# A Helical Minibinder at the Surface of a Holliday Junction Resolvase

The target was a Holliday junction resolvase from archaea of the TACK group, an enzyme of the kind that cuts four-way DNA junctions.

Target sequence: MGASSYYKGRNREYYAMRLLKKKGWVCVRSAASHSPADILAAKNGVVRLIQVKSGKINLKERKDLKRWAKAFKAKAEVWHFKNGRIIKETLKIVKERRG

The site spanned the face of a β-sheet, an adjacent helix and nearby loops. A 77-residue minibinder met it chiefly with two helices.

Starting binder sequence: EEEDEFSDEQIKFFLEIVKGSEDIKEVYKLAKELLKKYPKGKAAKKFEKIIKALEKAAKKGGKLSEELEKELEKVAS

Predicted starting complex, target first:
Amino acid sequence: MGASSYYKGRNREYYAMRLLKKKGWVCVRSAASHSPADILAAKNGVVRLIQVKSGKINLKERKDLKRWAKAFKAKAEVWHFKNGRIIKETLKIVKERRG
Amino acid sequence: EEEDEFSDEQIKFFLEIVKGSEDIKEVYKLAKELLKKYPKGKAAKKFEKIIKALEKAAKKGGKLSEELEKELEKVAS
Repeated sequence: MGASSYYKGRNREYYAMRLLKKKGWVCVRSAASHSPADILAAKNGVVRLIQVKSGKINLKERKDLKRWAKAFKAKAEVWHFKNGRIIKETLKIVKERRG
Repeated sequence: EEEDEFSDEQIKFFLEIVKGSEDIKEVYKLAKELLKKYPKGKAAKKFEKIIKALEKAAKKGGKLSEELEKELEKVAS
């Protein structure tokens, strides 16, 4: 009866993957416990690294996700499952211009 | 393209996904999409080797094998 029970951890990830696959994205869920992304998705040369959260993402998690997204030239996204809704956040990727 | 190659760390992360994946065929498709985005450099050559190993595994029913694990470890080293 709690609003979060349907979207507990792994269920949230599978639901997100189902949405992505409906839109034609190839996606794979990471099983690694320390992965900076829960889902890797790609379509037509666009790559997305997605972390699925039920709460706030901490600074270390944000930094790690952005670093990996920069290396993949991918979008860094956090999908917030809140009150039966998904609020999608795209993190800003800043490139070091000096190299 | 000054700093846009995959690092060895990113390749190792991808390999962890392969080992834990429920669907090697989806991992193979994802690897091909990634290679389209990064077609050059040392990391791309490593990724091409990974893709060839994944292709063999996908043809054999998409299961992780000792042969595949050995190939992937060589690429990661």

In the starting complex, the binder's first helix lay against target Arg67, Trp68, Ala71 and Phe72, while its second crossed target Val26, Val28, Leu40, Ala42 and Val47. Binder loops approached target Lys73.

All structures and outcomes described here were computed, and none was measured in an assay. Each mutant was built from, and compared with, the best design up to that point, called the parent sequence. Every substitution was in the binder.

## The second helix and the N-terminal loop

Relative to the parent sequence, Val27→Ala did not alter the predicted association with the target. The valine, in the second helix, had rested against target Val28, which the shorter alanine only grazed. That hydrophobic contact appeared dispensable, but with nothing gained the parent was kept.

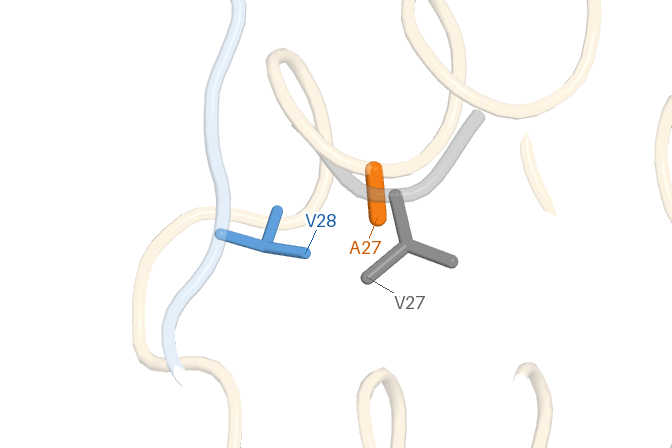
Val27→Ala beside target Val28, with the old side chain in gray, the new one in orange and the target in blue. The close-ups each come from a single predicted structure, whose polar contacts are dashed; the text goes by what most predictions agree on, which may be fewer bonds.

The mutant combining Glu3→Ser and Leu30→Gln was predicted to bind much less strongly, and no reliable complex was obtained. Glu3, in the N-terminal loop, had made no lasting contact, whereas Leu30 of the second helix had nestled among target Val28, Leu40 and Ala42. Burying a polar amide there would plausibly be costly, although neither substitution was tested alone.

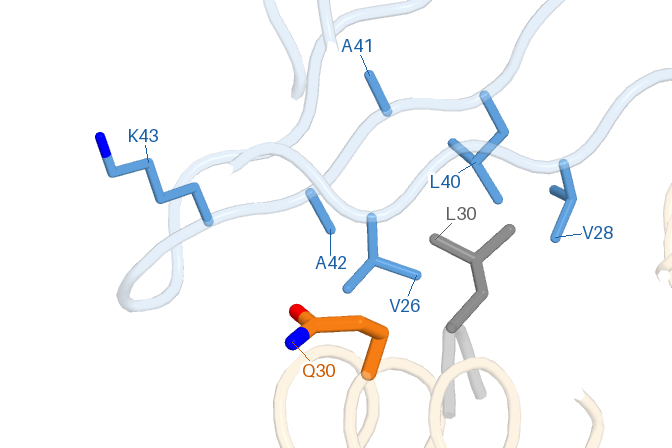
Leu30→Gln among target Val26, Val28, Leu40 and Ala42.

Asp4→Phe together with Glu22→His amounted to a predicted setback. Both positions lay in loops: Asp4 had formed a salt bridge with target Lys73, and Glu22 had brushed target Tyr14. Two negative charges were removed opposite a basic protein, but this mutant could not be placed with confidence either, and the cause remained open.

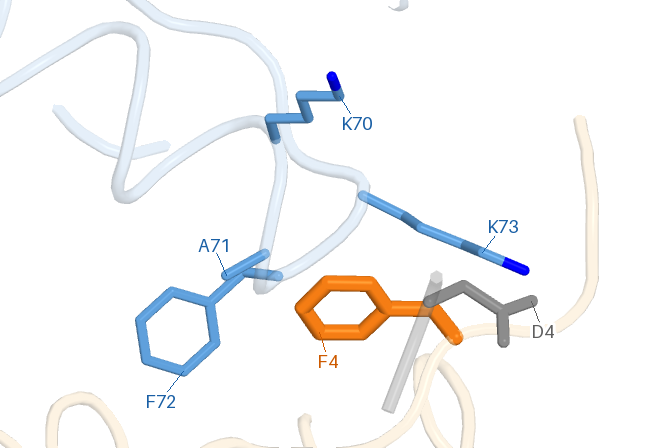
Asp4→Phe near target Lys70, Ala71, Phe72 and Lys73, with the mutant overlaid on the parent's pose.

## The borders of the site

In the first helix, Glu9→Tyr raised predicted binding, and this mutant became the parent sequence. The glutamate had paired with target Arg67 and lain against target Trp68, yet the tyrosine found no stable partner. The binder shifted, bringing its Ile17 against Trp68, while its Phe6 and Gln10 gave up contacts with the target helix. The new seating may have helped, but the tyrosine's own contacts did not explain the gain.

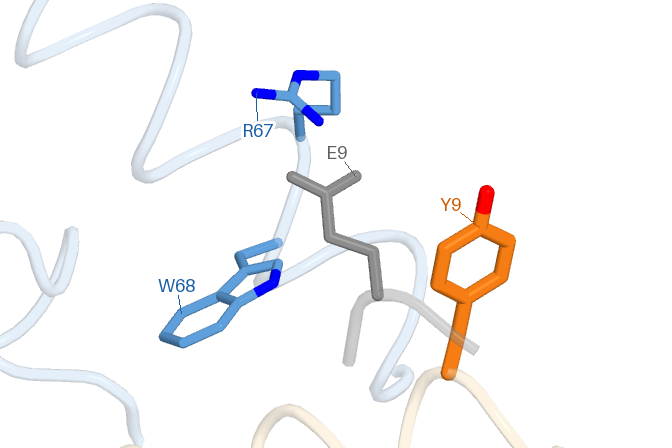
Glu9→Tyr near target Arg67 and Trp68.

The predicted affinity conferred by Asp4→Arg roughly equaled that of the parent, which was retained. The salt bridge to target Lys73 gave way to a glancing contact. Since even charge reversal was tolerated, this ion pair probably contributed little, as is common where water competes for both partners.

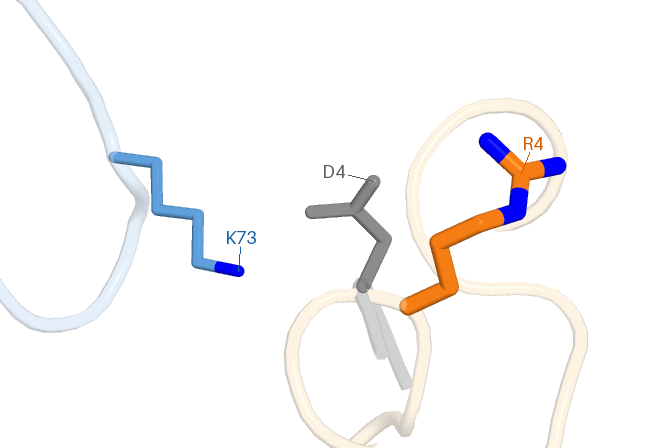
Asp4→Arg beside target Lys73.

Glu26→His, in the second helix, seemed highly unfavorable to binding in the prediction, and no dependable binding mode emerged. The glutamate had only skirted target Lys21, Val26, Cys27 and Val28. Attraction to the lysine may have mattered, or the ring may have fitted poorly, but such light contacts did not account for so large a loss.

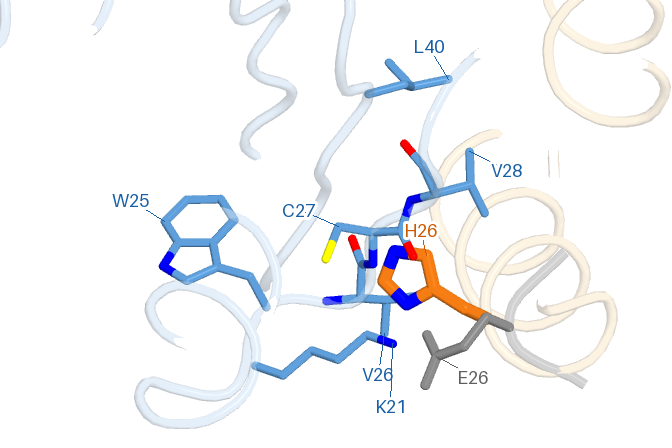
Glu26→His near target Lys21, Val26, Cys27 and Val28, with the mutant overlaid on the parent's pose.

Compared with the parent, Glu2→Arg strengthened the modelled association and was carried forward alongside Tyr9. The glutamate had no regular partner, whereas the arginine formed a backbone hydrogen bond with target Lys73. Binder Tyr38 also reached target Val47. Because the new bond involved the main chain, the benefit may have come from a better-placed N-terminal loop.

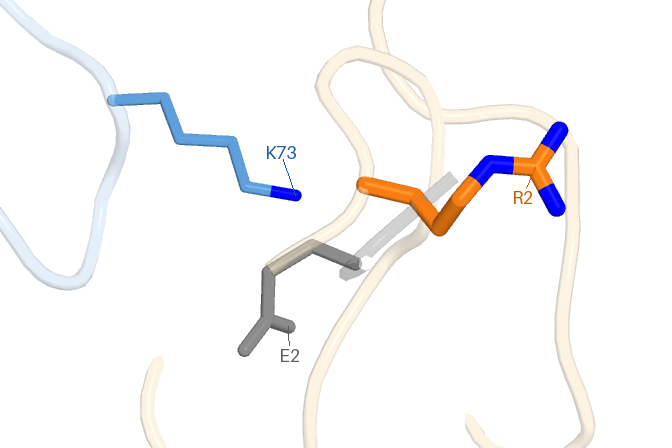
Glu2→Arg beside target Lys73.

## The first helix against Trp68 and Phe72

The Gln10→Leu mutant was expected to bind less strongly. The glutamine had both leaned on target Phe72 and hydrogen-bonded to its backbone. Leucine kept the nonpolar contact but had no group to make the bond, and binder Tyr38 lost touch with target Val47. A polar tip seemed useful here even beside an aromatic ring.

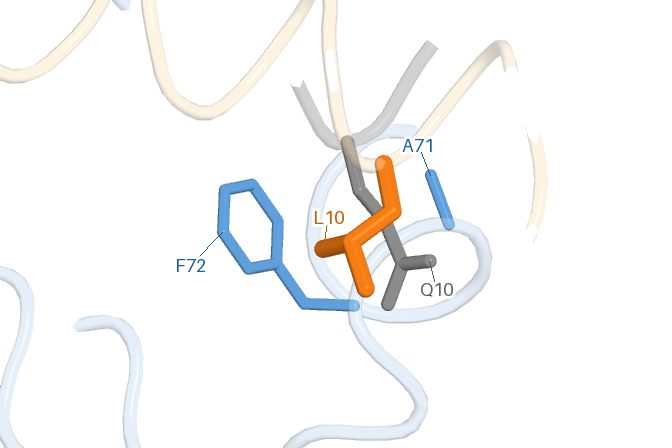
Gln10→Leu beside target Ala71 and Phe72.

Gln10→Trp was a large predicted setback. Tryptophan also met target Phe72 without the hydrogen bond, and the binder moved. New bonds to the backbone of target Asn44 and Lys73 appeared, but binder Arg2 lost its bond to Lys73, and binder Leu30 and Leu34 parted from target Val26 and Phe72, respectively. The indole was probably too bulky for the position, and glutamine stayed.

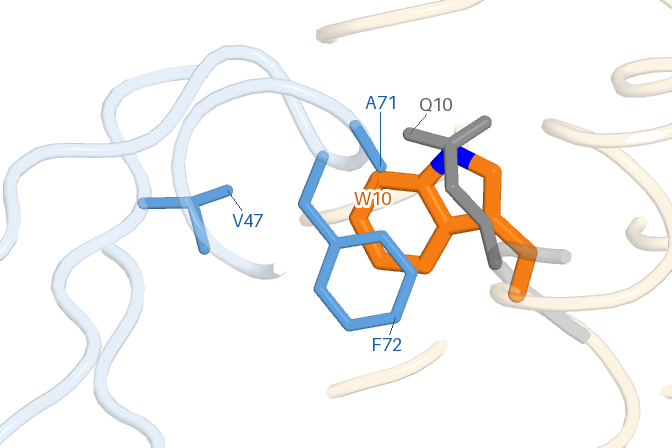
Gln10→Trp near target Val47, Ala71 and Phe72.

Glu3→Gln with Phe13→Ile raised predicted binding greatly, and the double mutant became the parent sequence. Residue 3, which had scarcely reached target Lys73, now lay against it. In the first helix, Phe13 had touched target Pro36, Leu49, Trp68 and Phe72, whereas isoleucine engaged only the aromatic pair. Binder Glu26 also settled against target Val28. This mutant alone could not apportion the credit.

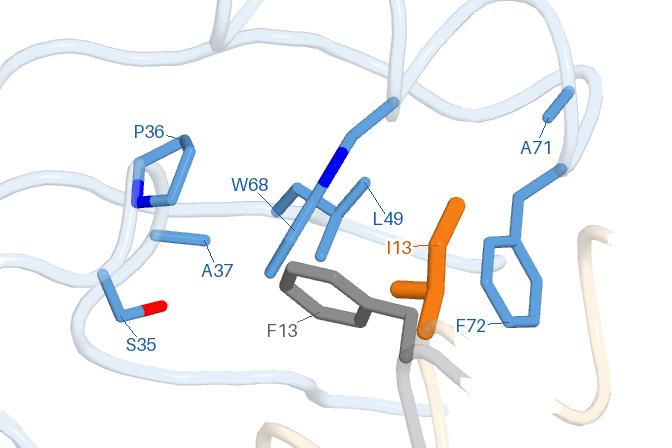
Phe13→Ile among target Pro36, Leu49, Trp68 and Phe72.

The affinity computed for the reversion Ile13→Phe trailed far behind that of the parent. The ring contacted target Ala71 as well as Trp68 and Phe72, but binder Gln3 left target Lys73 and binder Gln10 left Ala71. Binder Tyr9 also lost a hydrogen bond that it had by then formed with target Arg67. With Gln3 still present, this result tied much of the preceding gain to Ile13, whose compact shape presumably let its neighbors seat properly.

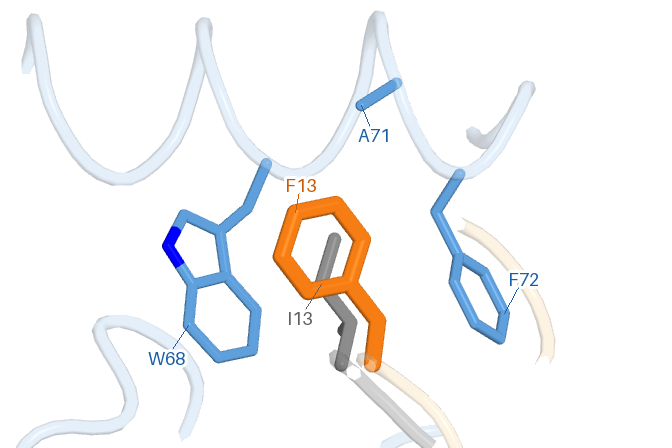
Ile13→Phe against target Trp68, Ala71 and Phe72.

Ile13→Phe combined with Tyr38→His appeared strongly unfavorable to modelled binding. Phenylalanine again extended to target Ala71, and the bond from binder Tyr9 to target Arg67 again broke. Tyr38, in the loop after the second helix, had touched target Val47, Phe72 and Lys73 and hydrogen-bonded to the Phe72 backbone, while histidine retained only Lys73. The reversion was damaging by itself, so the histidine's share could not be judged.

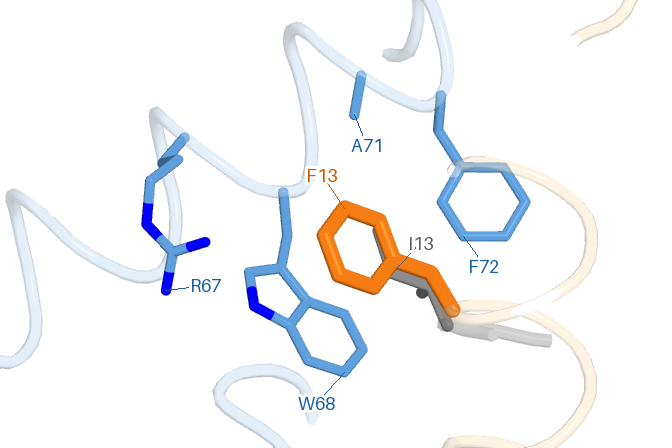
Ile13→Phe near target Arg67, Trp68, Ala71 and Phe72.

## The sheet face and the adjoining loop

Relative to the parent, Leu30→Ile with Glu33→Asn greatly weakened the predicted association. Leucine had sat on target Val28 and Leu40, and isoleucine additionally touched target Val26, Cys27 and Ala42. The shorter residue 33 kept Ala42 but lost Val26. Farther away, binder Gln3, Tyr9 and Gln10 each lost a contact. A β-branched side chain may have altered how the second helix lay on the sheet, though the two substitutions were not separated.

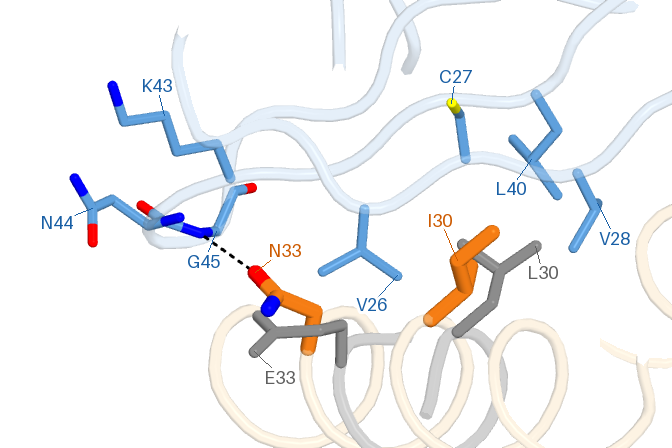
Leu30→Ile and Glu33→Asn near target Val26, Cys27, Val28, Leu40 and Asn44.

The single mutant Tyr38→His was predicted to bind far less strongly. Histidine held none of the tyrosine's contacts with target Val47, Phe72 and Lys73, including the backbone hydrogen bond. Binder Ile17 also withdrew from target Ser30, and binder Glu26 from target Val26 and Val28. The smaller, more polar ring evidently could not replace a phenol that supplied both nonpolar surface and a far-reaching hydroxyl.

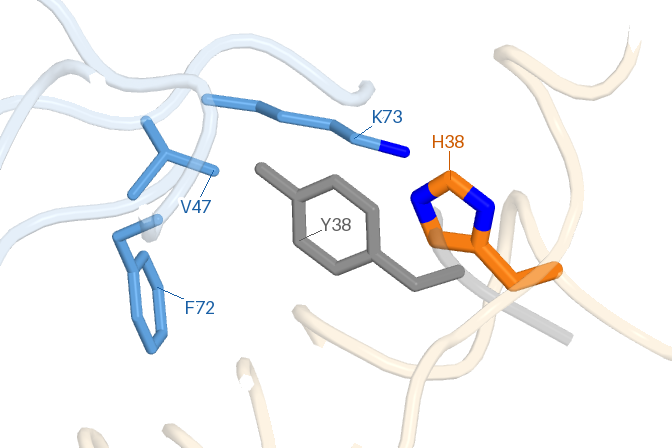
Tyr38→His near target Val47, Phe72 and Lys73.

## The first helix and its neighboring loops

Asp8→Ala paired with Ile13→Phe proved a major setback in the calculation. Neither residue at position 8, in the first helix, engaged the target steadily. Phenylalanine once more added target Ala71 to its contacts, while binder Tyr9 lost both Ala71 and Arg67. New polar links from binder Glu22 to target Tyr14 and Arg29 did not compensate. The reversion was probably sufficient to explain the loss.

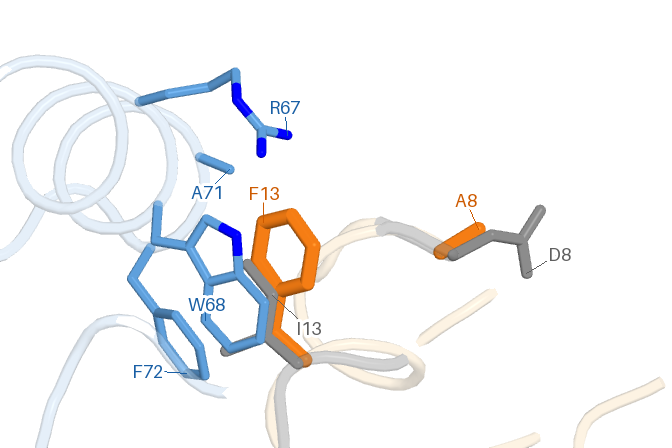
Ile13→Phe and Asp8→Ala, shown with target Arg67, Trp68, Ala71 and Phe72.

Glu16→Lys kept predicted binding steady and was not adopted. Both side chains lay against target Trp68 from the first helix. The indifference to charge suggested that the contact relied on the methylene groups common to both.

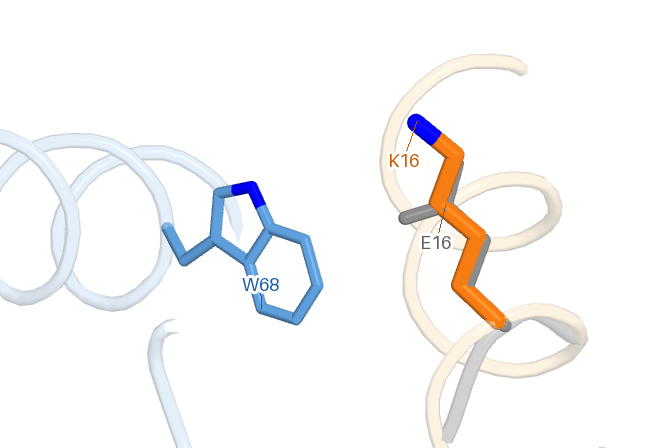
Glu16→Lys beside target Trp68.

The modelled affinity conferred by Gln10→Glu fell well short of the parent's. Glutamine now rested against target Ala71 and Phe72, and glutamate kept only Ala71. Binder Glu26 also lost its hold on the target sheet. The two side chains are nearly the same shape, so the likely problem was a charge that resisted burial and could not donate a hydrogen bond to nearby carbonyls.

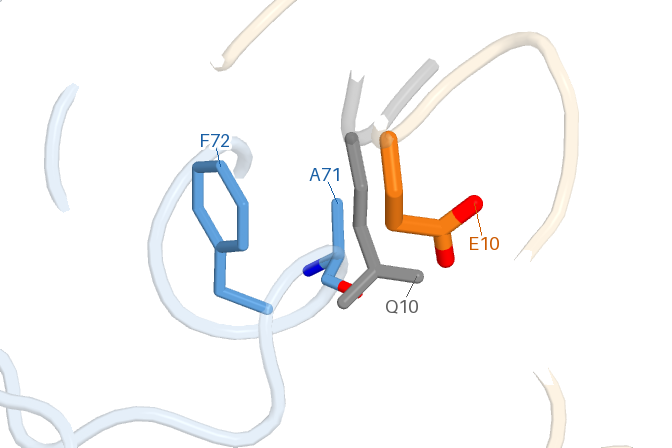
Gln10→Glu beside target Ala71 and Phe72.

Placed together in the parent, Glu16→Lys and Tyr38→His seemed very unfavorable to predicted binding. Lysine preserved the contact with target Trp68, but histidine again lost all of the tyrosine's partners, and binder Glu26 left target Val26 and Val28. The single mutants pointed to the histidine as the cause.

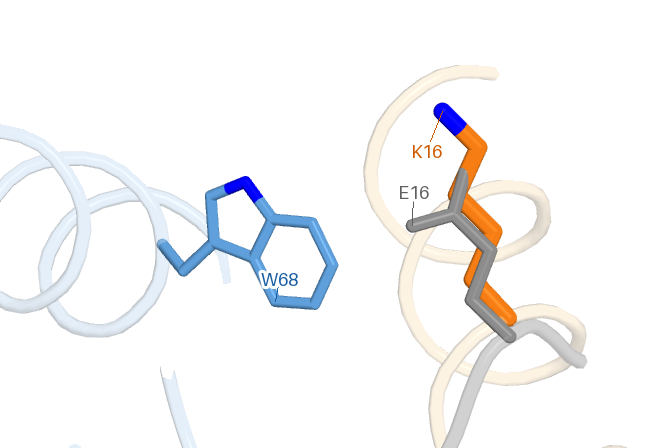
Glu16→Lys beside target Trp68 in the double mutant.

Against the parent, Lys19→Ala left the computed association essentially unchanged and was not retained. Both residues, in the loop between the two helices, merely skimmed target Ala31, so the long charged side chain probably offered little to the interface.

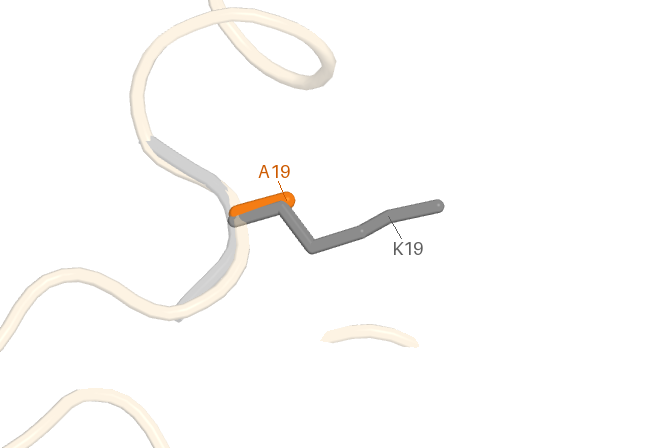
Lys19→Ala, with no target residue near enough to be drawn.

## What the surface favored

The best design carried Glu2→Arg, Glu3→Gln, Glu9→Tyr and Phe13→Ile. Its interface was modelled with confidence, and its predicted binding far exceeded that of the starting design.

Final binder sequence: ERQDEFSDYQIKIFLEIVKGSEDIKEVYKLAKELLKKYPKGKAAKKFEKIIKALEKAAKKGGKLSEELEKELEKVAS

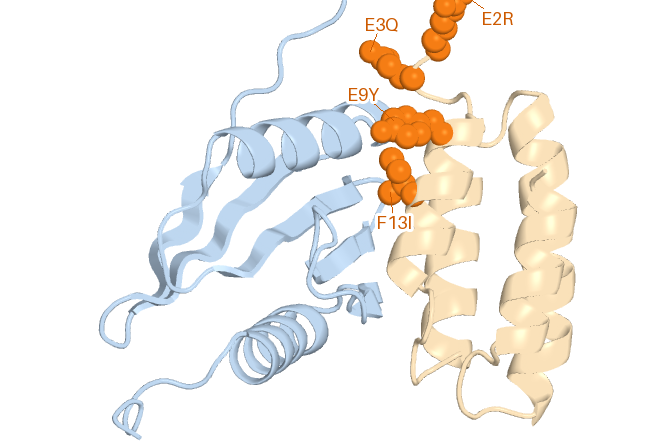
The final complex, with the target in pale blue, the binder in pale orange and the side chains that differ from the start as orange spheres.

Around target Trp68 and Phe72, the predictions favored a compact aliphatic side chain at binder position 13, a neutral amide at 10 and a tyrosine at 38 that bridged to target Val47 and Lys73. At the border they favored Tyr9, which ultimately bonded to target Arg67, and Arg2. The separate value of Gln3 was not established.

Binder Ile17, Leu30 and Leu34 supplied hydrophobic cover for target Val28, Leu40 and Val47. Of these only Leu30 was varied, always with a second substitution, so the case for keeping it was suggestive. Binder Glu26 was favored over histidine at the edge of the sheet, while positions 4, 16, 19 and 27 tolerated the single substitutions tried.

The predictions argued against phenylalanine at 13, histidine at 26 or 38, and a purely hydrophobic, bulky or acidic residue at 10. They favored side chains whose size and polarity let both helices sit well on the target, even when an alternative touched more of it.